Designing a minibinder for RecX

The target is the regulatory protein RecX from Adlercreutzia, possibly a single domain of it: MEVDIETLGATEQQDAAFAKVLRCASAAEQSSLKMRKKLSDAGFSSDAIEFALQKAQRVGAIDDVRYAECLVRSHALAGKGMEFAKREVAALGLDIDDLEAYQAYQDAGEHAHIEAAYDILSRHPIRARDARAAAFRKLLAKGYRGDIASKAVSLWMEQRDNGV

The starting binder is: DEEDENERILQKIQRILDKLEDIFDAILRAIIRAARRLPDDDRRERIKRRVLRARKAFQRFLFRLRAFFVALLFGDDILDAVAGFDDDDLR

All structures and outcomes here are computed, and none has been confirmed by experiment.

Is the binder improved by A67E, in its second helix? The starting design has no reliable placement on the target, so A67 has no known partner. It appears not: predicted binding worsens. The glutamate variant is also unplaced, leaving no contacts to explain the loss, and the start remains the running best.

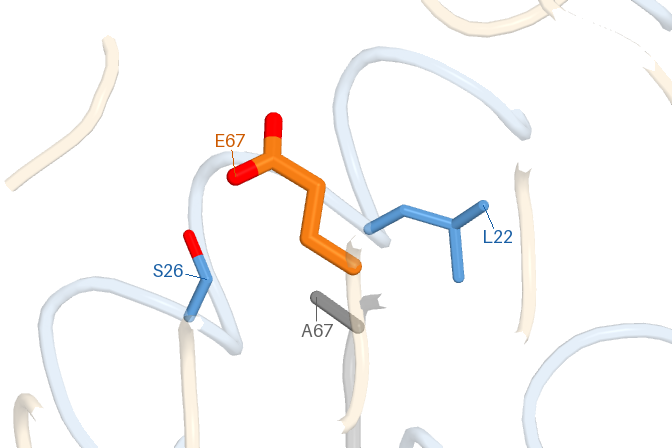
A67E near target L22 and S26, with the old side chain in gray, the new one in orange and target residues in blue. The close-ups each come from a single predicted structure, whose polar contacts are dashed; the text counts only contacts that most of the models share.

What consequence does R55K have, at another second-helix position whose contacts are uncertain? Predicted binding becomes weaker, and R55 stays. Lysine keeps the charge but offers fewer hydrogen bonds, though with the complex still unsettled that is only a possible cause.

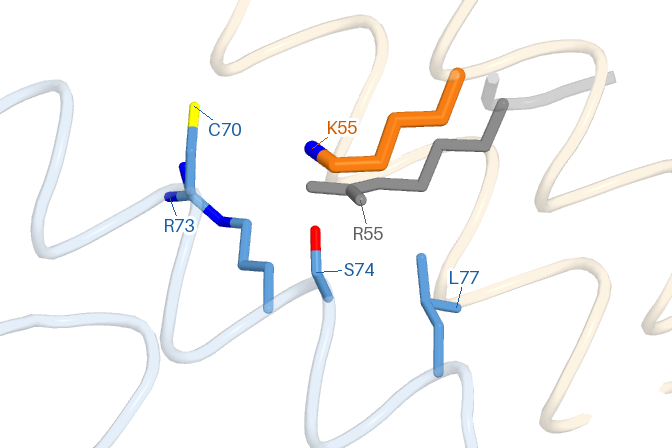
R55K with target C70, R73, S74 and L77.

Would E45K, reversing a second-helix charge with no established partner, be preferred over the running best? No; neither is predicted to bind better, so E45 stays. The model still cannot place the binder with confidence.

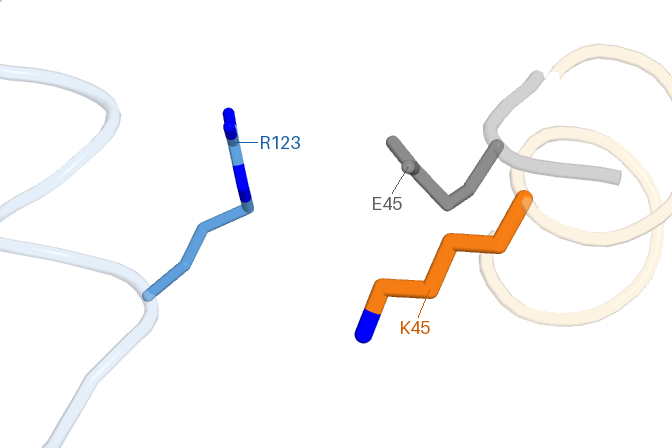
E45K with target R123.

How does D18E+R66M look, changing residues of undetermined contacts in the first and second helices? Poor: predicted binding deteriorates, and both are dropped. No dependable arrangement emerges, and neither replacement can be blamed alone.

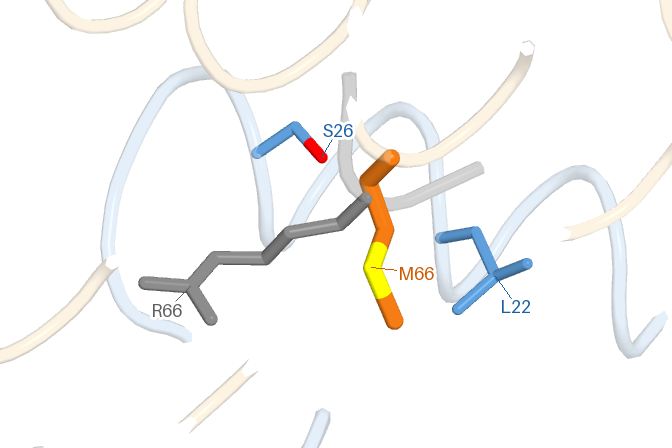
R66M in an overlay of the two binders, with target L22 and S26.

Is the binder improved by G84S, at a third-helix glycine whose surroundings are likewise unclear? It appears so: predicted binding strengthens, and this becomes the running best. The binder now settles on the target, although S84 makes no consistent contact. Serine is less flexible than glycine and may steady the helix, helping indirectly.

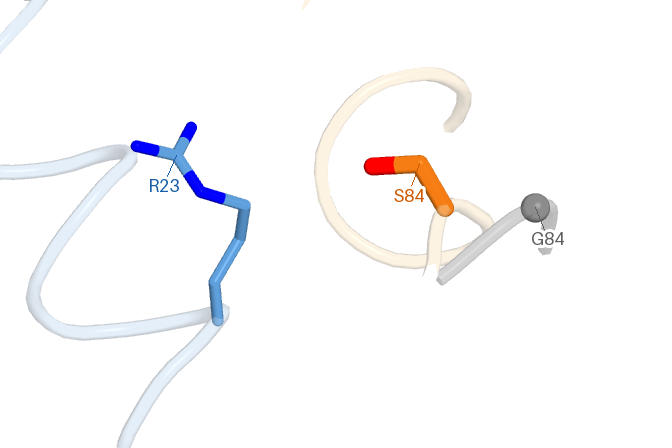
G84S in an overlay of the two binders, with target R23.

What consequence does L90E have, in the binder's tail, where leucine rests on target A27? Essentially none is predicted, and L90 stays. Glutamate loses that contact, while binder V82 gains a backbone hydrogen bond with target R23 and other contacts shift. The tail's packing seems dispensable or readily compensated.

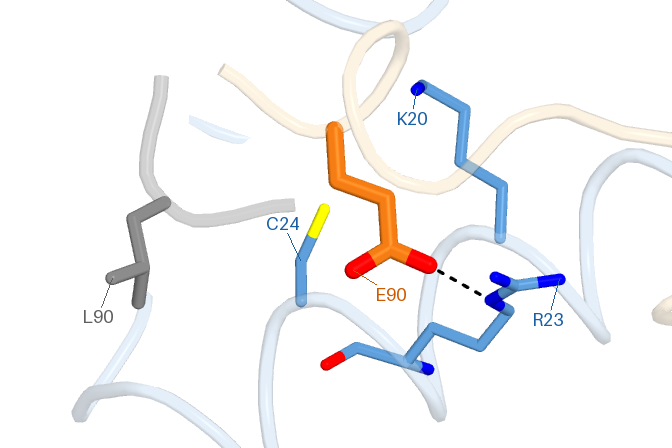
L90E in an overlay of the two binders, with target K20, R23 and C24.

Would R66Y be preferred over the running best? Binder R66, in the second helix, lies against the target's own R66 despite their like charges. No, the running best is predicted to bind far better. With tyrosine the binder loses its defined position. Relieving repulsion might seem helpful, but the site may need arginine's long, flexible, polar side chain.

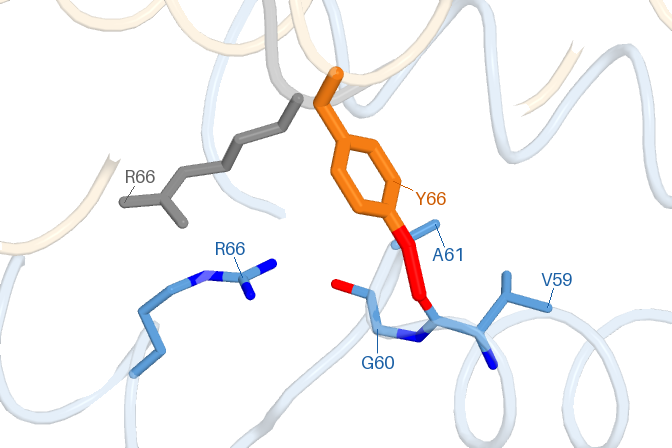
Binder R66Y with target V59, G60, A61 and R66.

How does V70I look, where the second-helix valine nestles against target F18, L22 and V59? Promising: predicted binding improves, giving a new running best. Isoleucine keeps target L22 and V59 and trades F18 for A61, its extra carbon probably filling this hydrophobic patch better. Elsewhere, binder R66 forms a salt bridge with target E29, and binder E21 takes over from D22 in pairing with target R73.

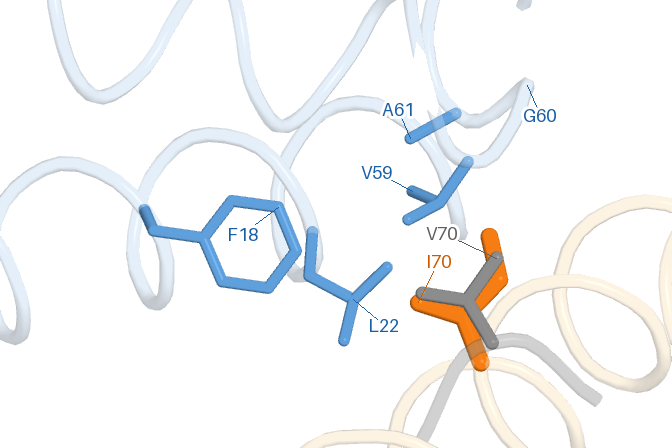
V70I with target F18, L22, V59, G60 and A61.

Is the binder improved by L10Y, at a first-helix leucine that leans on target V59? It appears not: predicted binding worsens sharply, and L10 stays. The variant has no trustworthy placement. A large ring with a polar tip probably fits badly where leucine sits snugly.

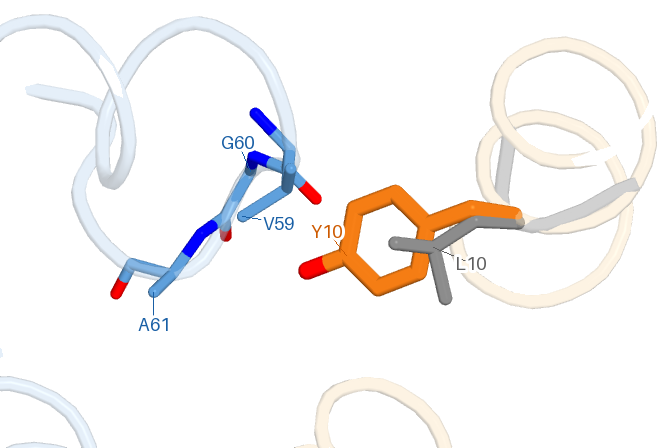
L10Y in an overlay of the two binders, with target V59, G60 and A61.

What consequence does D18N+R29M have? In the binder's first helix, D18 grazes target R66 and R29 grazes target L77. Predicted binding becomes stronger, and both join the running best. N18 still only brushes target R66, whereas M29 packs against target A76 and L77, and binder D22 regains its salt bridge with target R73. Methionine plausibly suits that nonpolar surface better than arginine, but the pair's contributions cannot be separated.

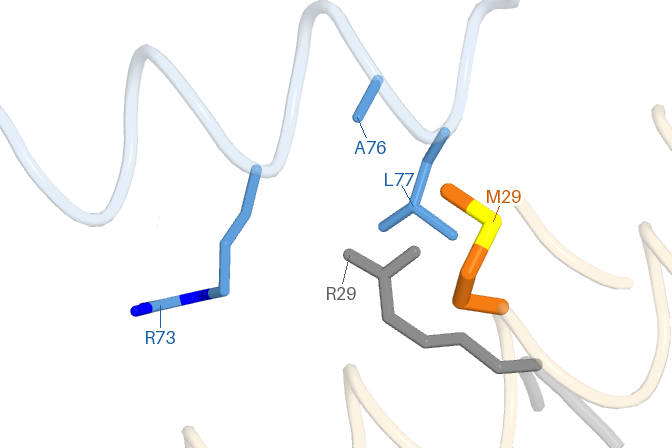
R29M with target R73, A76 and L77.

Would E7L be preferred over the running best, given that this first-helix glutamate lies along target R58 and forms a salt bridge with it? Yes, it is predicted to bind better and is carried forward. Leucine still touches target R58 and also reaches V59, while binder R36 gains contact with target E115 and A116. Broader hydrophobic packing seems to outweigh the lost charge pair.

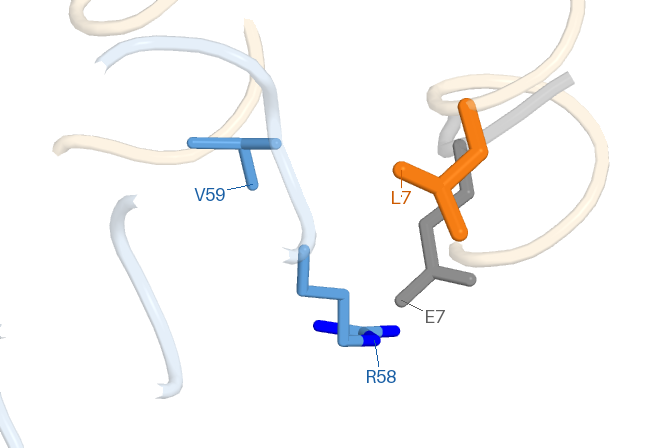
E7L with target R58 and V59.

How does L79F look, at a third-helix leucine with no lasting hold on the target? Unremarkable, with predicted binding about the same, so L79 stays. Phenylalanine finds no partner either, which probably explains the indifference. A salt bridge between binder D89 and target K20 disappears at little apparent cost.

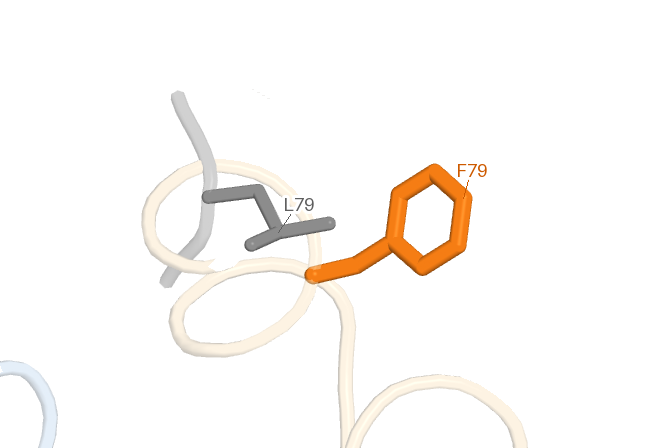
L79F in an overlay of the two binders, with no target residue close enough to draw.

Is the binder improved by R55E? This second-helix arginine hydrogen-bonds to target S74 and packs against S74 and L77, but sits near the like-charged target R73. It appears not: predicted binding is far worse, and R55 stays. Glutamate retains only the contact with target L77 and gains no salt bridge, while binder D22 loses its bridge to target R73. Since lysine also fared worse earlier, arginine's reach and hydrogen bonding probably matter more than charge alone.

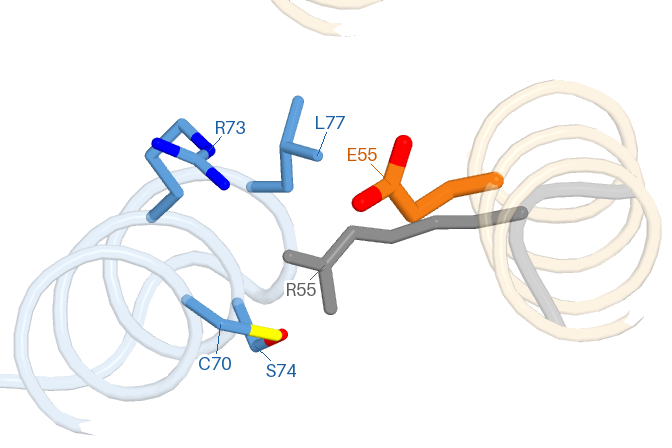
R55E with target C70, R73, S74 and L77.

What consequence does D22V+L38N have? Binder D22, in the first helix, forms a salt bridge with target R73, while binder L38, in a loop, has no regular partner. Predicted binding becomes stronger, making this the running best. V22 merely skims target R73 and N38 stays clear of the target, but binder R44 now packs on target R123 and binder R66 hydrogen-bonds to the backbone of target A25. The gain may be indirect, and neither replacement can claim it alone.

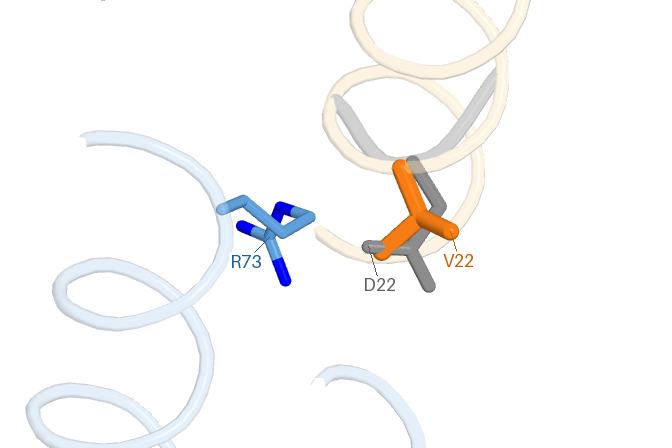
D22V with target R73.

Would E21L be preferred over the running best? This first-helix glutamate pairs with target R73 but lies close to the like-charged target E29. No; neither is predicted to bind better, and E21 stays. Leucine makes no stable contact, so losing an attraction and a repulsion together may roughly cancel out.

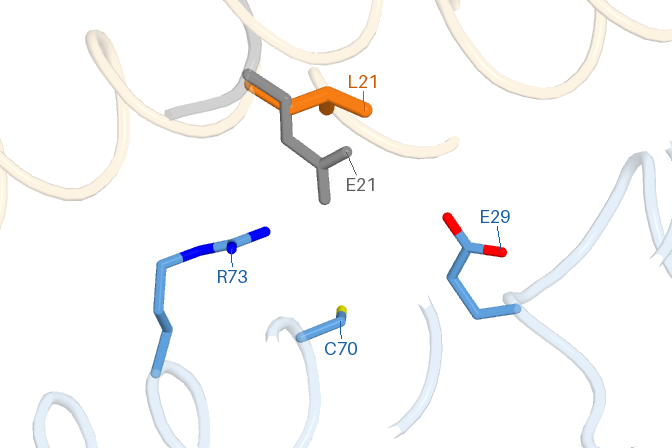
E21L with target E29, C70 and R73.

How does R60K look, where the second-helix arginine only brushes target S26? Unremarkable: predicted binding hardly changes, and R60 stays. Lysine lightly touches target S26 and A27, suggesting a peripheral position that accepts either residue.

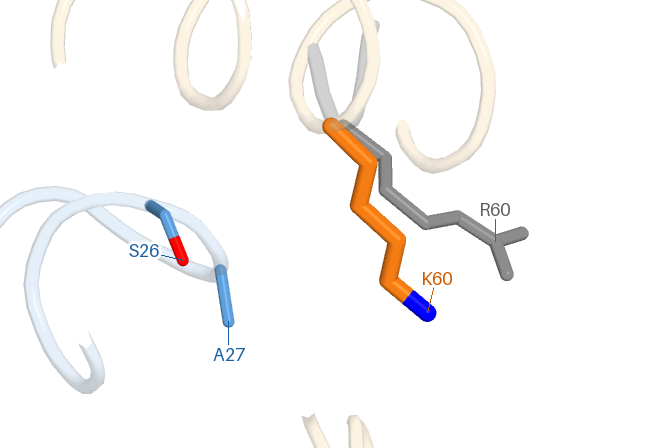
R60K with target S26 and A27.

The best design overall carries E7L+D18N+D22V+R29M+L38N+V70I+G84S. It has a confidently modelled interface and is predicted to bind far better than the start: DEEDENLRILQKIQRILNKLEVIFDAILMAIIRAARRNPDDDRRERIKRRVLRARKAFQRFLFRLRAFFIALLFGDDILDAVASFDDDDLR

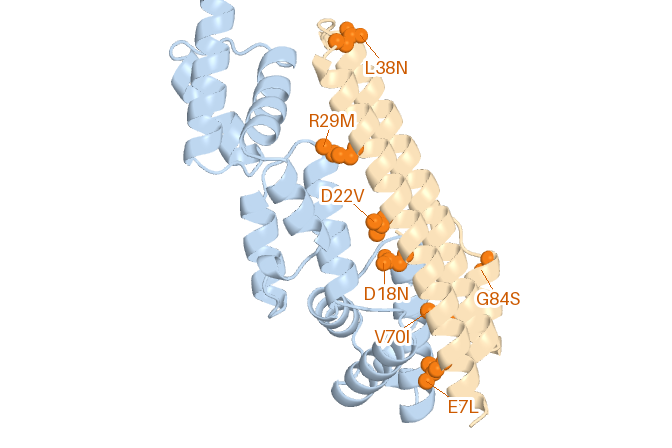
The whole final complex, with the target in pale blue, the binder in pale orange and side chains that differ from the start as orange spheres.

For this target, the predictions favor well-fitted hydrophobic side chains on two surfaces. Target V59, L22 and their neighbors take leucines at binder positions 7 and 10 and isoleucine at 70, joined by binder F74, I78 and V82. Target L77 is covered by binder M29, I32 and L52, although M29 was tested only in a pair and the other two never varied.

Among polar residues, the predictions favor arginine at binder 55, for target S74, and at binder 66, for target E29 and the A25 backbone, despite nearby positive charges. Further modelled salt bridges join binder E3 to target R58, binder E21 and D25 to target R73, binder R44 to target D119, and binder E45 to target R123. Not every bridge is needed, since those from binder 7, 21 and 22 could each be given up. Serine is favored over glycine at binder 84, while 60, 79 and 90 tolerate the replacements tried. The replacements to avoid are tyrosine at binder 10 or 66, glutamate or lysine at 55 and, on less certain evidence, glutamate at 67, where alanine ends up against target L22 and S26.